Designing an antibody against a DUF2442 protein

The target was a DUF2442 domain-containing protein from the Bacteroidota/Chlorobiota group, possibly just one domain of it. Its site comprised a helix, the following loop and neighboring strands. Every structure and binding effect here was predicted, and none was measured.

Target sequence: MSKLLNTEITIVKYKIVPSKFGGNRLDLQIKLNGELRVTWTSSEVLIGMIKDIPAEGFPFSTIIKKVNDQHYEFT

Starting antibody Fv: VH: EVQLQQSGAELVKAGASVKLSCPASGLHFTYGDMHWVKQRPEQGLEWIGRIDPRYGDTKFDPKFQGKATITADTSSNTAYLQLSSLTSEDTAVYYCARSVVKYLFYWGQGTTLTVSS VL: DIQMTQSSSSFSVSLGDRVTITCKATEDINNKLAWYQQKPGSAPRLLISGASIPQTGVPSRFSGSGSGKDYTLSITSLQTEDVATYYCQQYKSTPYTFGGGTKLEIK

Backbone model:
């Protein structure tokens, strides 16, 4: 995730899965520089934001920014 | 199910101020932006501005600087639009709308504001 | 600030027509464009995001295309329920400006 910060990426699809240690994991299929990649995050903010995007809102382009030590956001 | 249930119609005298409300439900209020959009009778849509309820930061169209104030209350999941120094040009329907990634997925039903002399 | 221009304020159309509504930006908006439909007495409804991505429930006769500064909304085989006003909106940078709207009217 940290290597993707401040770079425009395309979010193609997602899956939310339970983590082994409690909470949830967000799995993302992304497109960066024309290449498909898979990444993941446990960020509660990103999980909350993406759950509010309906399925027809995909794909979408964004820049993931670290707002402070505790938070990432789609922008 | 996301709902933006805007406050009811307002009739207000010129020179006064008004505060319109947009309670939101069925969403993570701090994980997206609330927008306000103006539509005068028989006219098009005008983007007024938006607020990020998490941080309270706002952006406005310059045409509404000094006219419009946008606030949000995270305890009630409600966005507000305040309009000052009302004139007949402020008579319009005002929509609240919701985005996560900038485009407006969810719209309220609109609040009609009528400014009388 | 980015201005959005829709070339026609209205079209007189017939049922079954193919209709093309255009939207031009004053600068490259990199497909950060949405299309909205508004029927009289109702709030706008998002039809298309990202210039070309339809919302759930939008009939397949609606499509969006374009790039850079120039974008189109196409309706094939126009139906009576498609009589509405259509707005584009850029969301590349604030202020997130709308086009002036294009009203479809049946002949």
């Amino acid at each position: 995730m940290s290597k993707l910060l401040n770079t425009e990426i395309t979010i193609v699809k997602y899956k939310i899965v339970p983590s082994k240690f409690g909470g949830n994991r967000l799995d993302l299929q992304i497109k960066l520089n024309g290449e498909l990649r898979v990444t993941w995050t446990s960020s509660e903010v990103l999980i909350g934001m993406i759950k509010d995007i309906p399925a027809e809102g995909f794909p979408f382009s964004t820049i993931i920014k670290k707002v402070n030590d505790q938070h990432y956001e789609f922008t | 199910e996301v709902q933006l249930q805007q406050s009811g119609a307002e009739l207000v005298k010129a020179g006064a101020s008004v505060k319109l409300s947009c309670p939101a439900s069925g969403l993570h209020f701090t994980y997206g932006d609330m927008h306000w959009v103006k539509q005068r009778p028989e006219q098009g849509l005008e983007w007024i501005g938006r607020i990020d309820p998490r941080y309270g930061d706002t952006k406005f169209d310059p045409k509404f600087q000094g006219k419009a104030t946008i606030t949000a209350d995270t305890s009630s999941n409600t966005a507000y639009l305040q309009l000052s120094s009302l004139t007949s040009e402020d008579t319009a329907v005002y929509y609240c709308a919701r985005s996560v990634v900038k485009y407006l997925f969810y719209w309220g039903q609109g609040t009609t504001l009528t400014v009388s002399s | 600030d980015i201005q959005m221009t829709q070339s026609s304020s209205s079209f007189s159309v017939s049922l079954g027509d193919r209709v093309t509504i255009t939207c031009k930006a004053t600068e490259d908006i990199n497909n950060k464009l949405a299309w909205y439909q508004q029927k009289p007495g109702s709030a706008p409804r998002l039809l298309i995001s990202g210039a070309s991505i339809p919302q759930t429930g939008v009939p397949s006769r609606f499509s969006g295309s374009g790039s850079g500064k120039d974008y189109t909304l196409s309706i094939t085989s126009l139906q009576t329920e498609d009589v509405a006003t259509y707005y584009c909106q850029q969301y590349k940078s604030t202020p997130y400006t709308f086009g002036g709207g294009t009203k479809l009217e049946i002949k």

Numbering runs sequentially along each chain. Antibody residues are marked heavy or light, and all others belong to the target. The starting design, our first lead, could not be placed reliably on the target.

1. The likely effect of swapping light isoleucine 53 to leucine was that predicted binding got neither stronger nor weaker. In CDR-L2, the leucine rested against Pro59, Phe60 and Ser61, but this brought no clear advantage, so we kept the starting design.

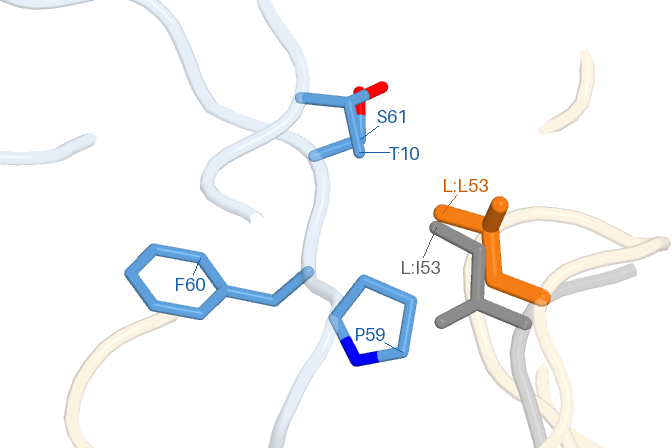
Light isoleucine 53 to leucine near target Thr10, Pro59, Phe60 and Ser61, with the old binder overlaid on the new pose, the old side chain gray, the new orange and target residues blue. Here and below, any dashes link polar atoms that lie close in one sampled model; a bond that most other predictions lack is treated as absent in the text.

2. Next came heavy leucine 27 to proline, heavy tyrosine 55 to serine, heavy lysine 102 to arginine and light proline 54 to threonine. This variant was predicted to bind less strongly than the current lead. Neither had a dependable pose, so contacts could not explain it.

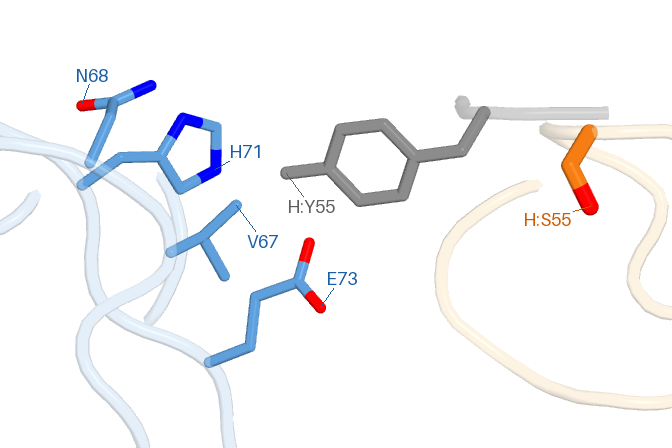
Heavy tyrosine 55 to serine, with target Val67, Asn68, His71 and Glu73.

3. Together, heavy tyrosine 31 to threonine, heavy arginine 54 to tryptophan, light lysine 32 to leucine and light glutamine 55 to asparagine seemed unfavorable to predicted binding. The placement remained uncertain, and no single swap could be blamed.

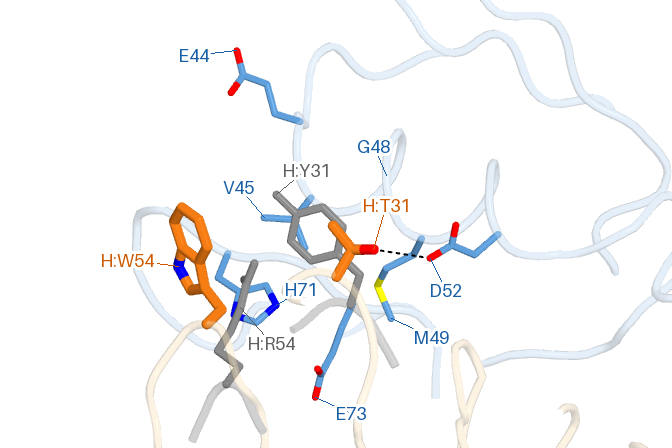
Heavy tyrosine 31 to threonine and arginine 54 to tryptophan, with target residues including Val45, Met49 and Glu73.

4. What heavy phenylalanine 105 to leucine did to predicted binding was weaken it. This trimmed a hydrophobic side chain in CDR-H3, but without a trustworthy pose the reason was unclear.

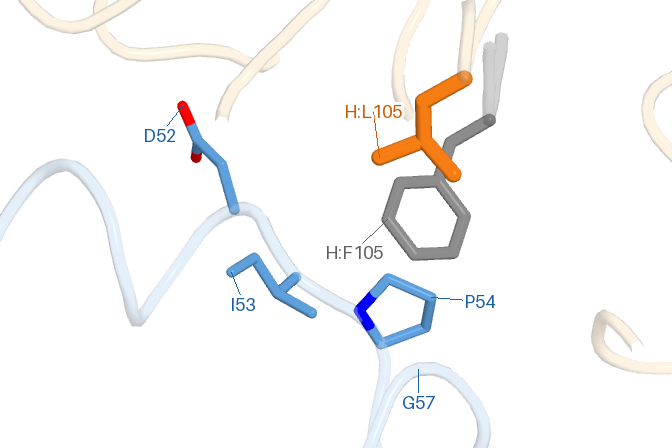
Heavy phenylalanine 105 to leucine, with target Asp52, Ile53, Pro54 and Gly57.

5. We then combined heavy threonine 30 to isoleucine, heavy glycine 56 to aspartate, heavy tyrosine 103 to arginine and light isoleucine 53 to leucine. Of the two, this variant and the current lead, the better predicted binder was the variant, so all four swaps were carried forward.

A defined pose emerged. Heavy Arg103, in CDR-H3, hydrogen-bonded to the Gly57 backbone and lay against Phe60, while light Leu53 met Pro59. Heavy Ile30 and heavy Asp56 made no lasting contact. Arginine can reach a backbone carbonyl while lying along a ring, which may have helped, but its contribution was not isolated.

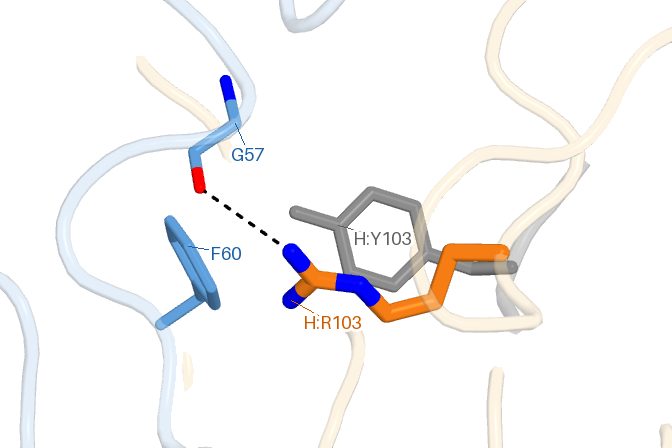
Heavy tyrosine 103 to arginine, with target Gly57 and Phe60.

6. In terms of predicted binding, heavy arginine 54 to lysine put the variant about on par with the current lead, which stayed. In CDR-H2, the arginine had touched His71 and formed a salt bridge with Glu73. Lysine kept only the bridge, suggesting that the positive charge mattered most.

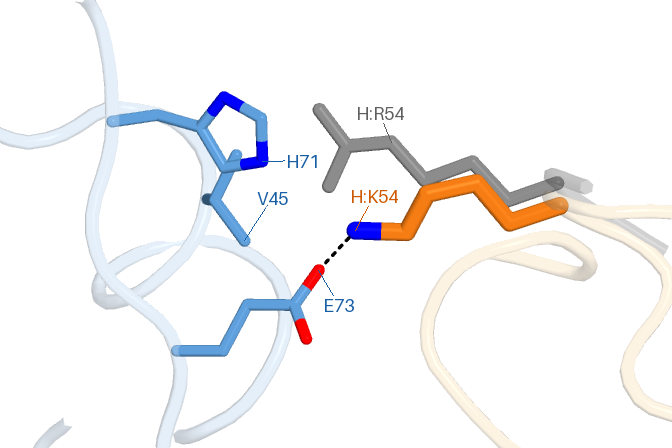
Heavy arginine 54 to lysine, with target Val45, His71 and Glu73.

7. The likely effect of heavy valine 100 to proline was that predicted binding got weaker. Both residues sat against Asp52 and Ile53. Some contacts appeared elsewhere, but heavy His28 lost its packing on Gly48 and heavy Tyr55 its hydrogen bond to Glu73. Proline restricts the backbone, so it may have reshaped CDR-H3 and shifted the fit.

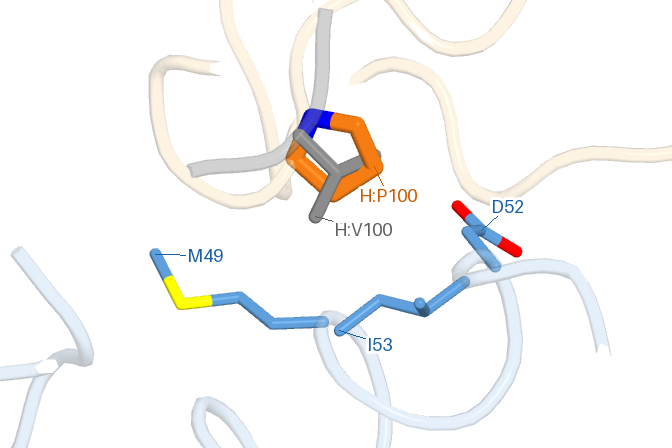
Heavy valine 100 to proline, with target Met49, Asp52 and Ile53.

8. When we assessed heavy arginine 54 to leucine, the variant was predicted to bind less strongly than the current lead. Leucine made no stable contact, and heavy Asp52 now lay near the like-charged Glu73. Heavy His28 and heavy Tyr55 also lost hydrogen bonds, though heavy Arg98 gained a salt bridge to target Asp52. Since lysine had been tolerated, the missing positive charge was the probable cause.

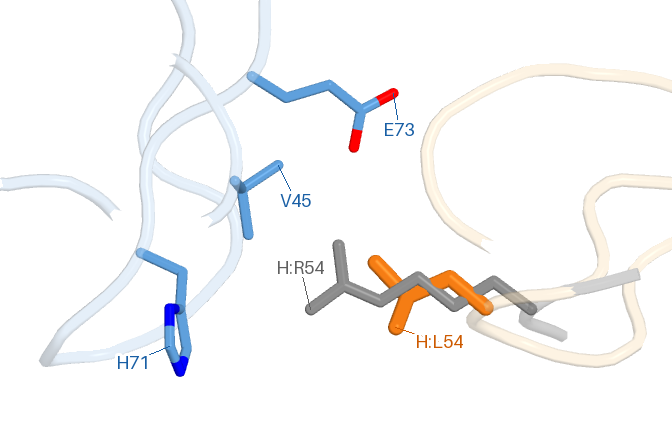
Heavy arginine 54 to leucine, with target Val45, His71 and Glu73.

9. Placed in the current lead, heavy tyrosine 55 to glutamate, heavy arginine 103 to tyrosine, light lysine 32 to leucine and light leucine 53 to phenylalanine seemed highly unfavorable to predicted binding. The pose became unreliable. The original residues had engaged, respectively, Glu73, Gly57 with Phe60, Glu8 and Pro59. Adding an acid near Glu73 and removing the salt bridge to Glu8 were plausible, but inseparable, causes.

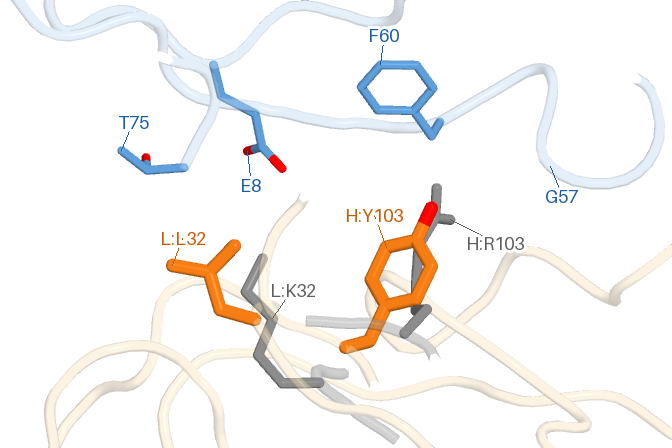
Heavy arginine 103 to tyrosine and light lysine 32 to leucine, with target Glu8, Gly57, Phe60 and Thr75.

10. What light proline 54 to leucine did to predicted binding was strengthen it, and this variant became the current lead. The proline had made no persistent contact, and leucine only grazed Phe58 and Pro59. However, light Thr56 gained a backbone-to-backbone hydrogen bond with Phe58, and light Leu53 reached Phe60. Packing on Glu56 and heavy Tyr55's bond to Glu73 were lost. Removing proline perhaps freed CDR-L2 to settle along the target loop.

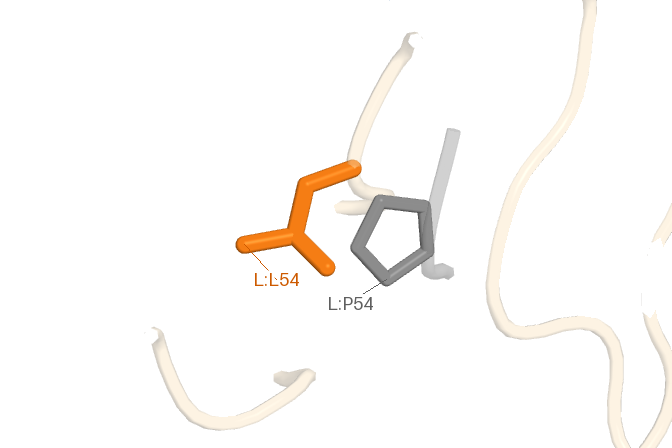
Light proline 54 to leucine, with no target residue near enough to draw.

11. Next were heavy histidine 28 to isoleucine, heavy tyrosine 106 to phenylalanine, light serine 49 to proline in the framework, and light threonine 56 to serine. Between this variant and the current lead, the better predicted binder was the lead, by far.

Heavy Ile28 could not make histidine's side-chain hydrogen bonds to Asp52 and the Gly48 backbone. Heavy Phe106 lacked the hydroxyl that had bonded to the Asp52 backbone. Light Ser56 bonded to Ala55 instead of Phe58, and light Pro49 brushed a different part of the loop. The polar losses probably added up.

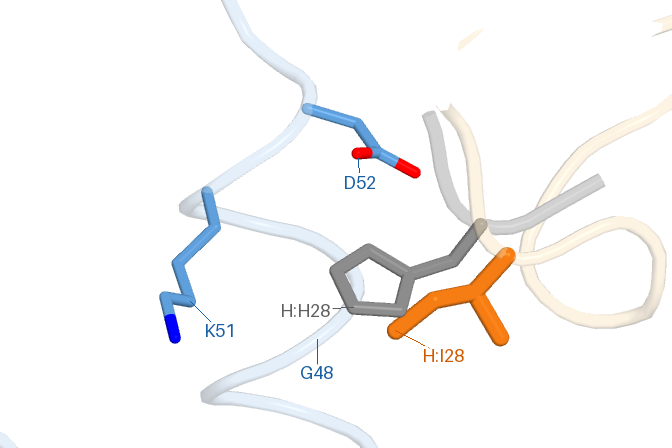
Heavy histidine 28 to isoleucine, with target Gly48, Lys51 and Asp52.

12. In terms of predicted binding, heavy histidine 28 to phenylalanine made the variant inferior to the current lead. This CDR-H1 ring still covered Gly48 and Asp52, added Lys51, and the residue's backbone still bonded to Asp52. But histidine's side-chain hydrogen bonds were gone, and extra packing apparently could not replace them.

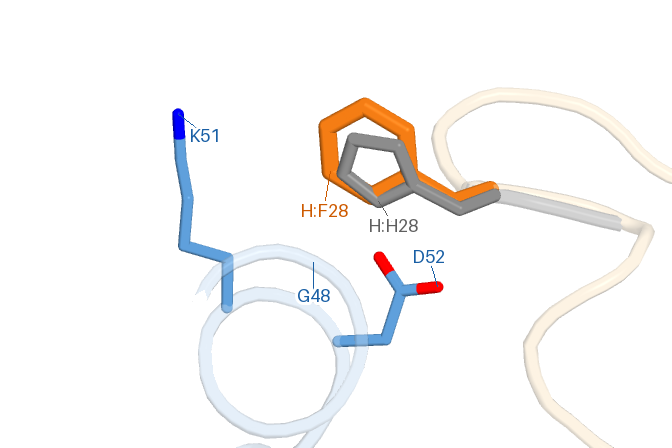
Heavy histidine 28 to phenylalanine, with target Gly48, Lys51 and Asp52.

13. The likely effect of four heavy swaps, glycine 26 to glutamine, leucine 27 to aspartate, tyrosine 31 to isoleucine and phenylalanine 105 to serine, was that predicted binding got much weaker. Heavy Gln26 leaned on Asp52, but heavy Asp27 made no contact and heavy His28 lost its hydrogen bonds. Heavy Ile31 no longer reached Val45, and heavy Ser105 gave up Ile53 and Gly57. A disturbed CDR-H1 and thinner packing may have outweighed new contacts from heavy Arg98 and heavy Arg103.

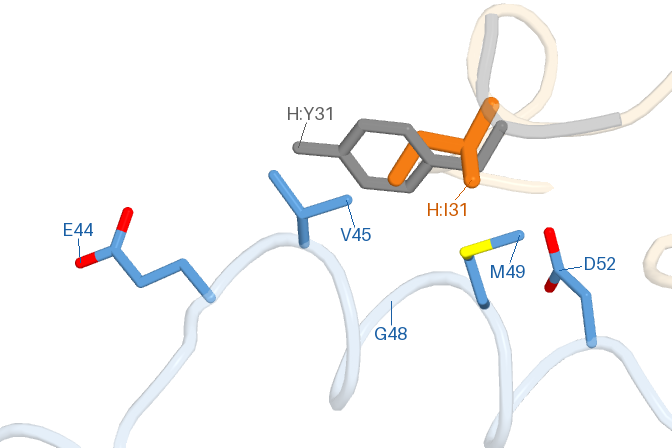
Heavy tyrosine 31 to isoleucine, with target Glu44, Val45, Gly48, Met49 and Asp52.

14. We assessed heavy tyrosine 31 to arginine, heavy arginine 103 to threonine, light lysine 32 to asparagine and light leucine 54 to tyrosine. The variant was predicted to bind far less strongly than the current lead. Heavy Arg31 and light Tyr54 kept their predecessors' partners. Heavy Thr103, however, lost the lead's hydrogen bond to the Ser61 backbone, and light Asn32 lost the Glu8 salt bridge. Shortening those two positive side chains was a reasonable suspect, though never tested separately.

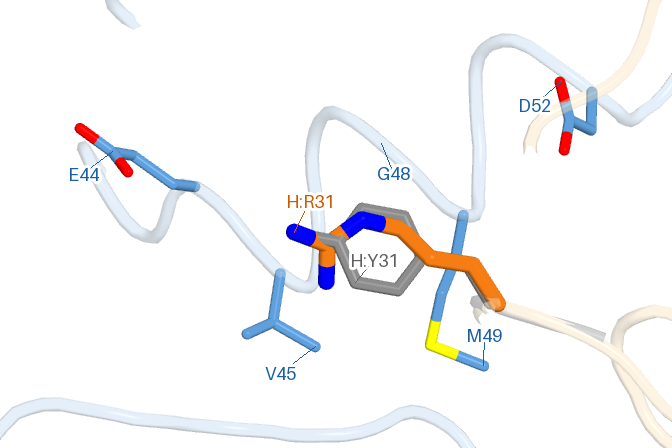
Heavy tyrosine 31 to arginine, with target Glu44, Val45, Gly48, Met49 and Asp52.

15. It seemed that heavy phenylalanine 105 to leucine, placed in the current lead, was highly favorable to predicted binding, and we kept it. Leucine held on to Ile53 and Pro54 but released Gly57. Heavy Arg103 moved from Ser61 to bond with the Gly57 backbone and lie against Phe60, while light Leu53 reached Thr10.

The smaller side chain may have made room for the arginine. That move had also accompanied serine in variant 13, but leucine preserved the Ile53 packing. The same swap had lowered predicted binding in variant 4, so its value apparently depended on the swaps adopted since.

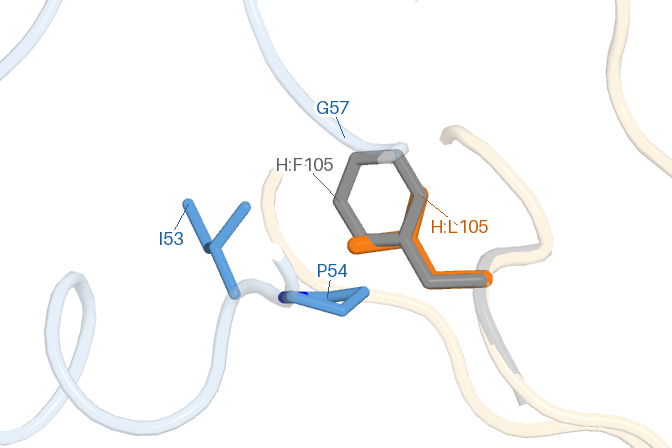
Heavy phenylalanine 105 to leucine, with target Ile53, Pro54 and Gly57.

Variant 15 was the best overall, with a confidently modelled interface and far better predicted binding than the start. It carried heavy Ile30, Asp56, Arg103 and Leu105, and light Leu53 and Leu54.

Final design: VH: EVQLQQSGAELVKAGASVKLSCPASGLHFIYGDMHWVKQRPEQGLEWIGRIDPRYDDTKFDPKFQGKATITADTSSNTAYLQLSSLTSEDTAVYYCARSVVKRLLYWGQGTTLTVSS VL: DIQMTQSSSSFSVSLGDRVTITCKATEDINNKLAWYQQKPGSAPRLLISGASLLQTGVPSRFSGSGSGKDYTLSITSLQTEDVATYYCQQYKSTPYTFGGGTKLEIK

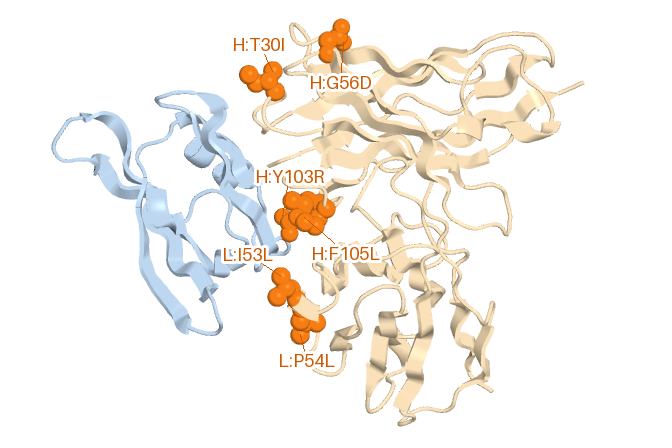
The final complex, with the target pale blue, the binder pale orange and side chains differing from the start as orange spheres.

So what did this target want? Along the helix, the predictions favored hydrogen bonding to Gly48 and Asp52 from heavy His28. Heavy Tyr106 also bonded to Asp52, and heavy Tyr31 covered Val45 and Met49, though neither was tested alone. Glu73 favored a positive charge at heavy 54, and light Lys32 similarly paired with Glu8.

Around Ile53, Pro54 and Phe60, the best model used medium-sized aliphatic side chains: heavy Val100, Val101 and Leu105, and light Leu53. The loop's backbone took hydrogen bonds from heavy Arg103, light Gln55 and light Thr56. The predictions argued against proline at heavy 100 or light 54, and against trading the polar contacts at heavy 28 or heavy 54 for purely hydrophobic side chains.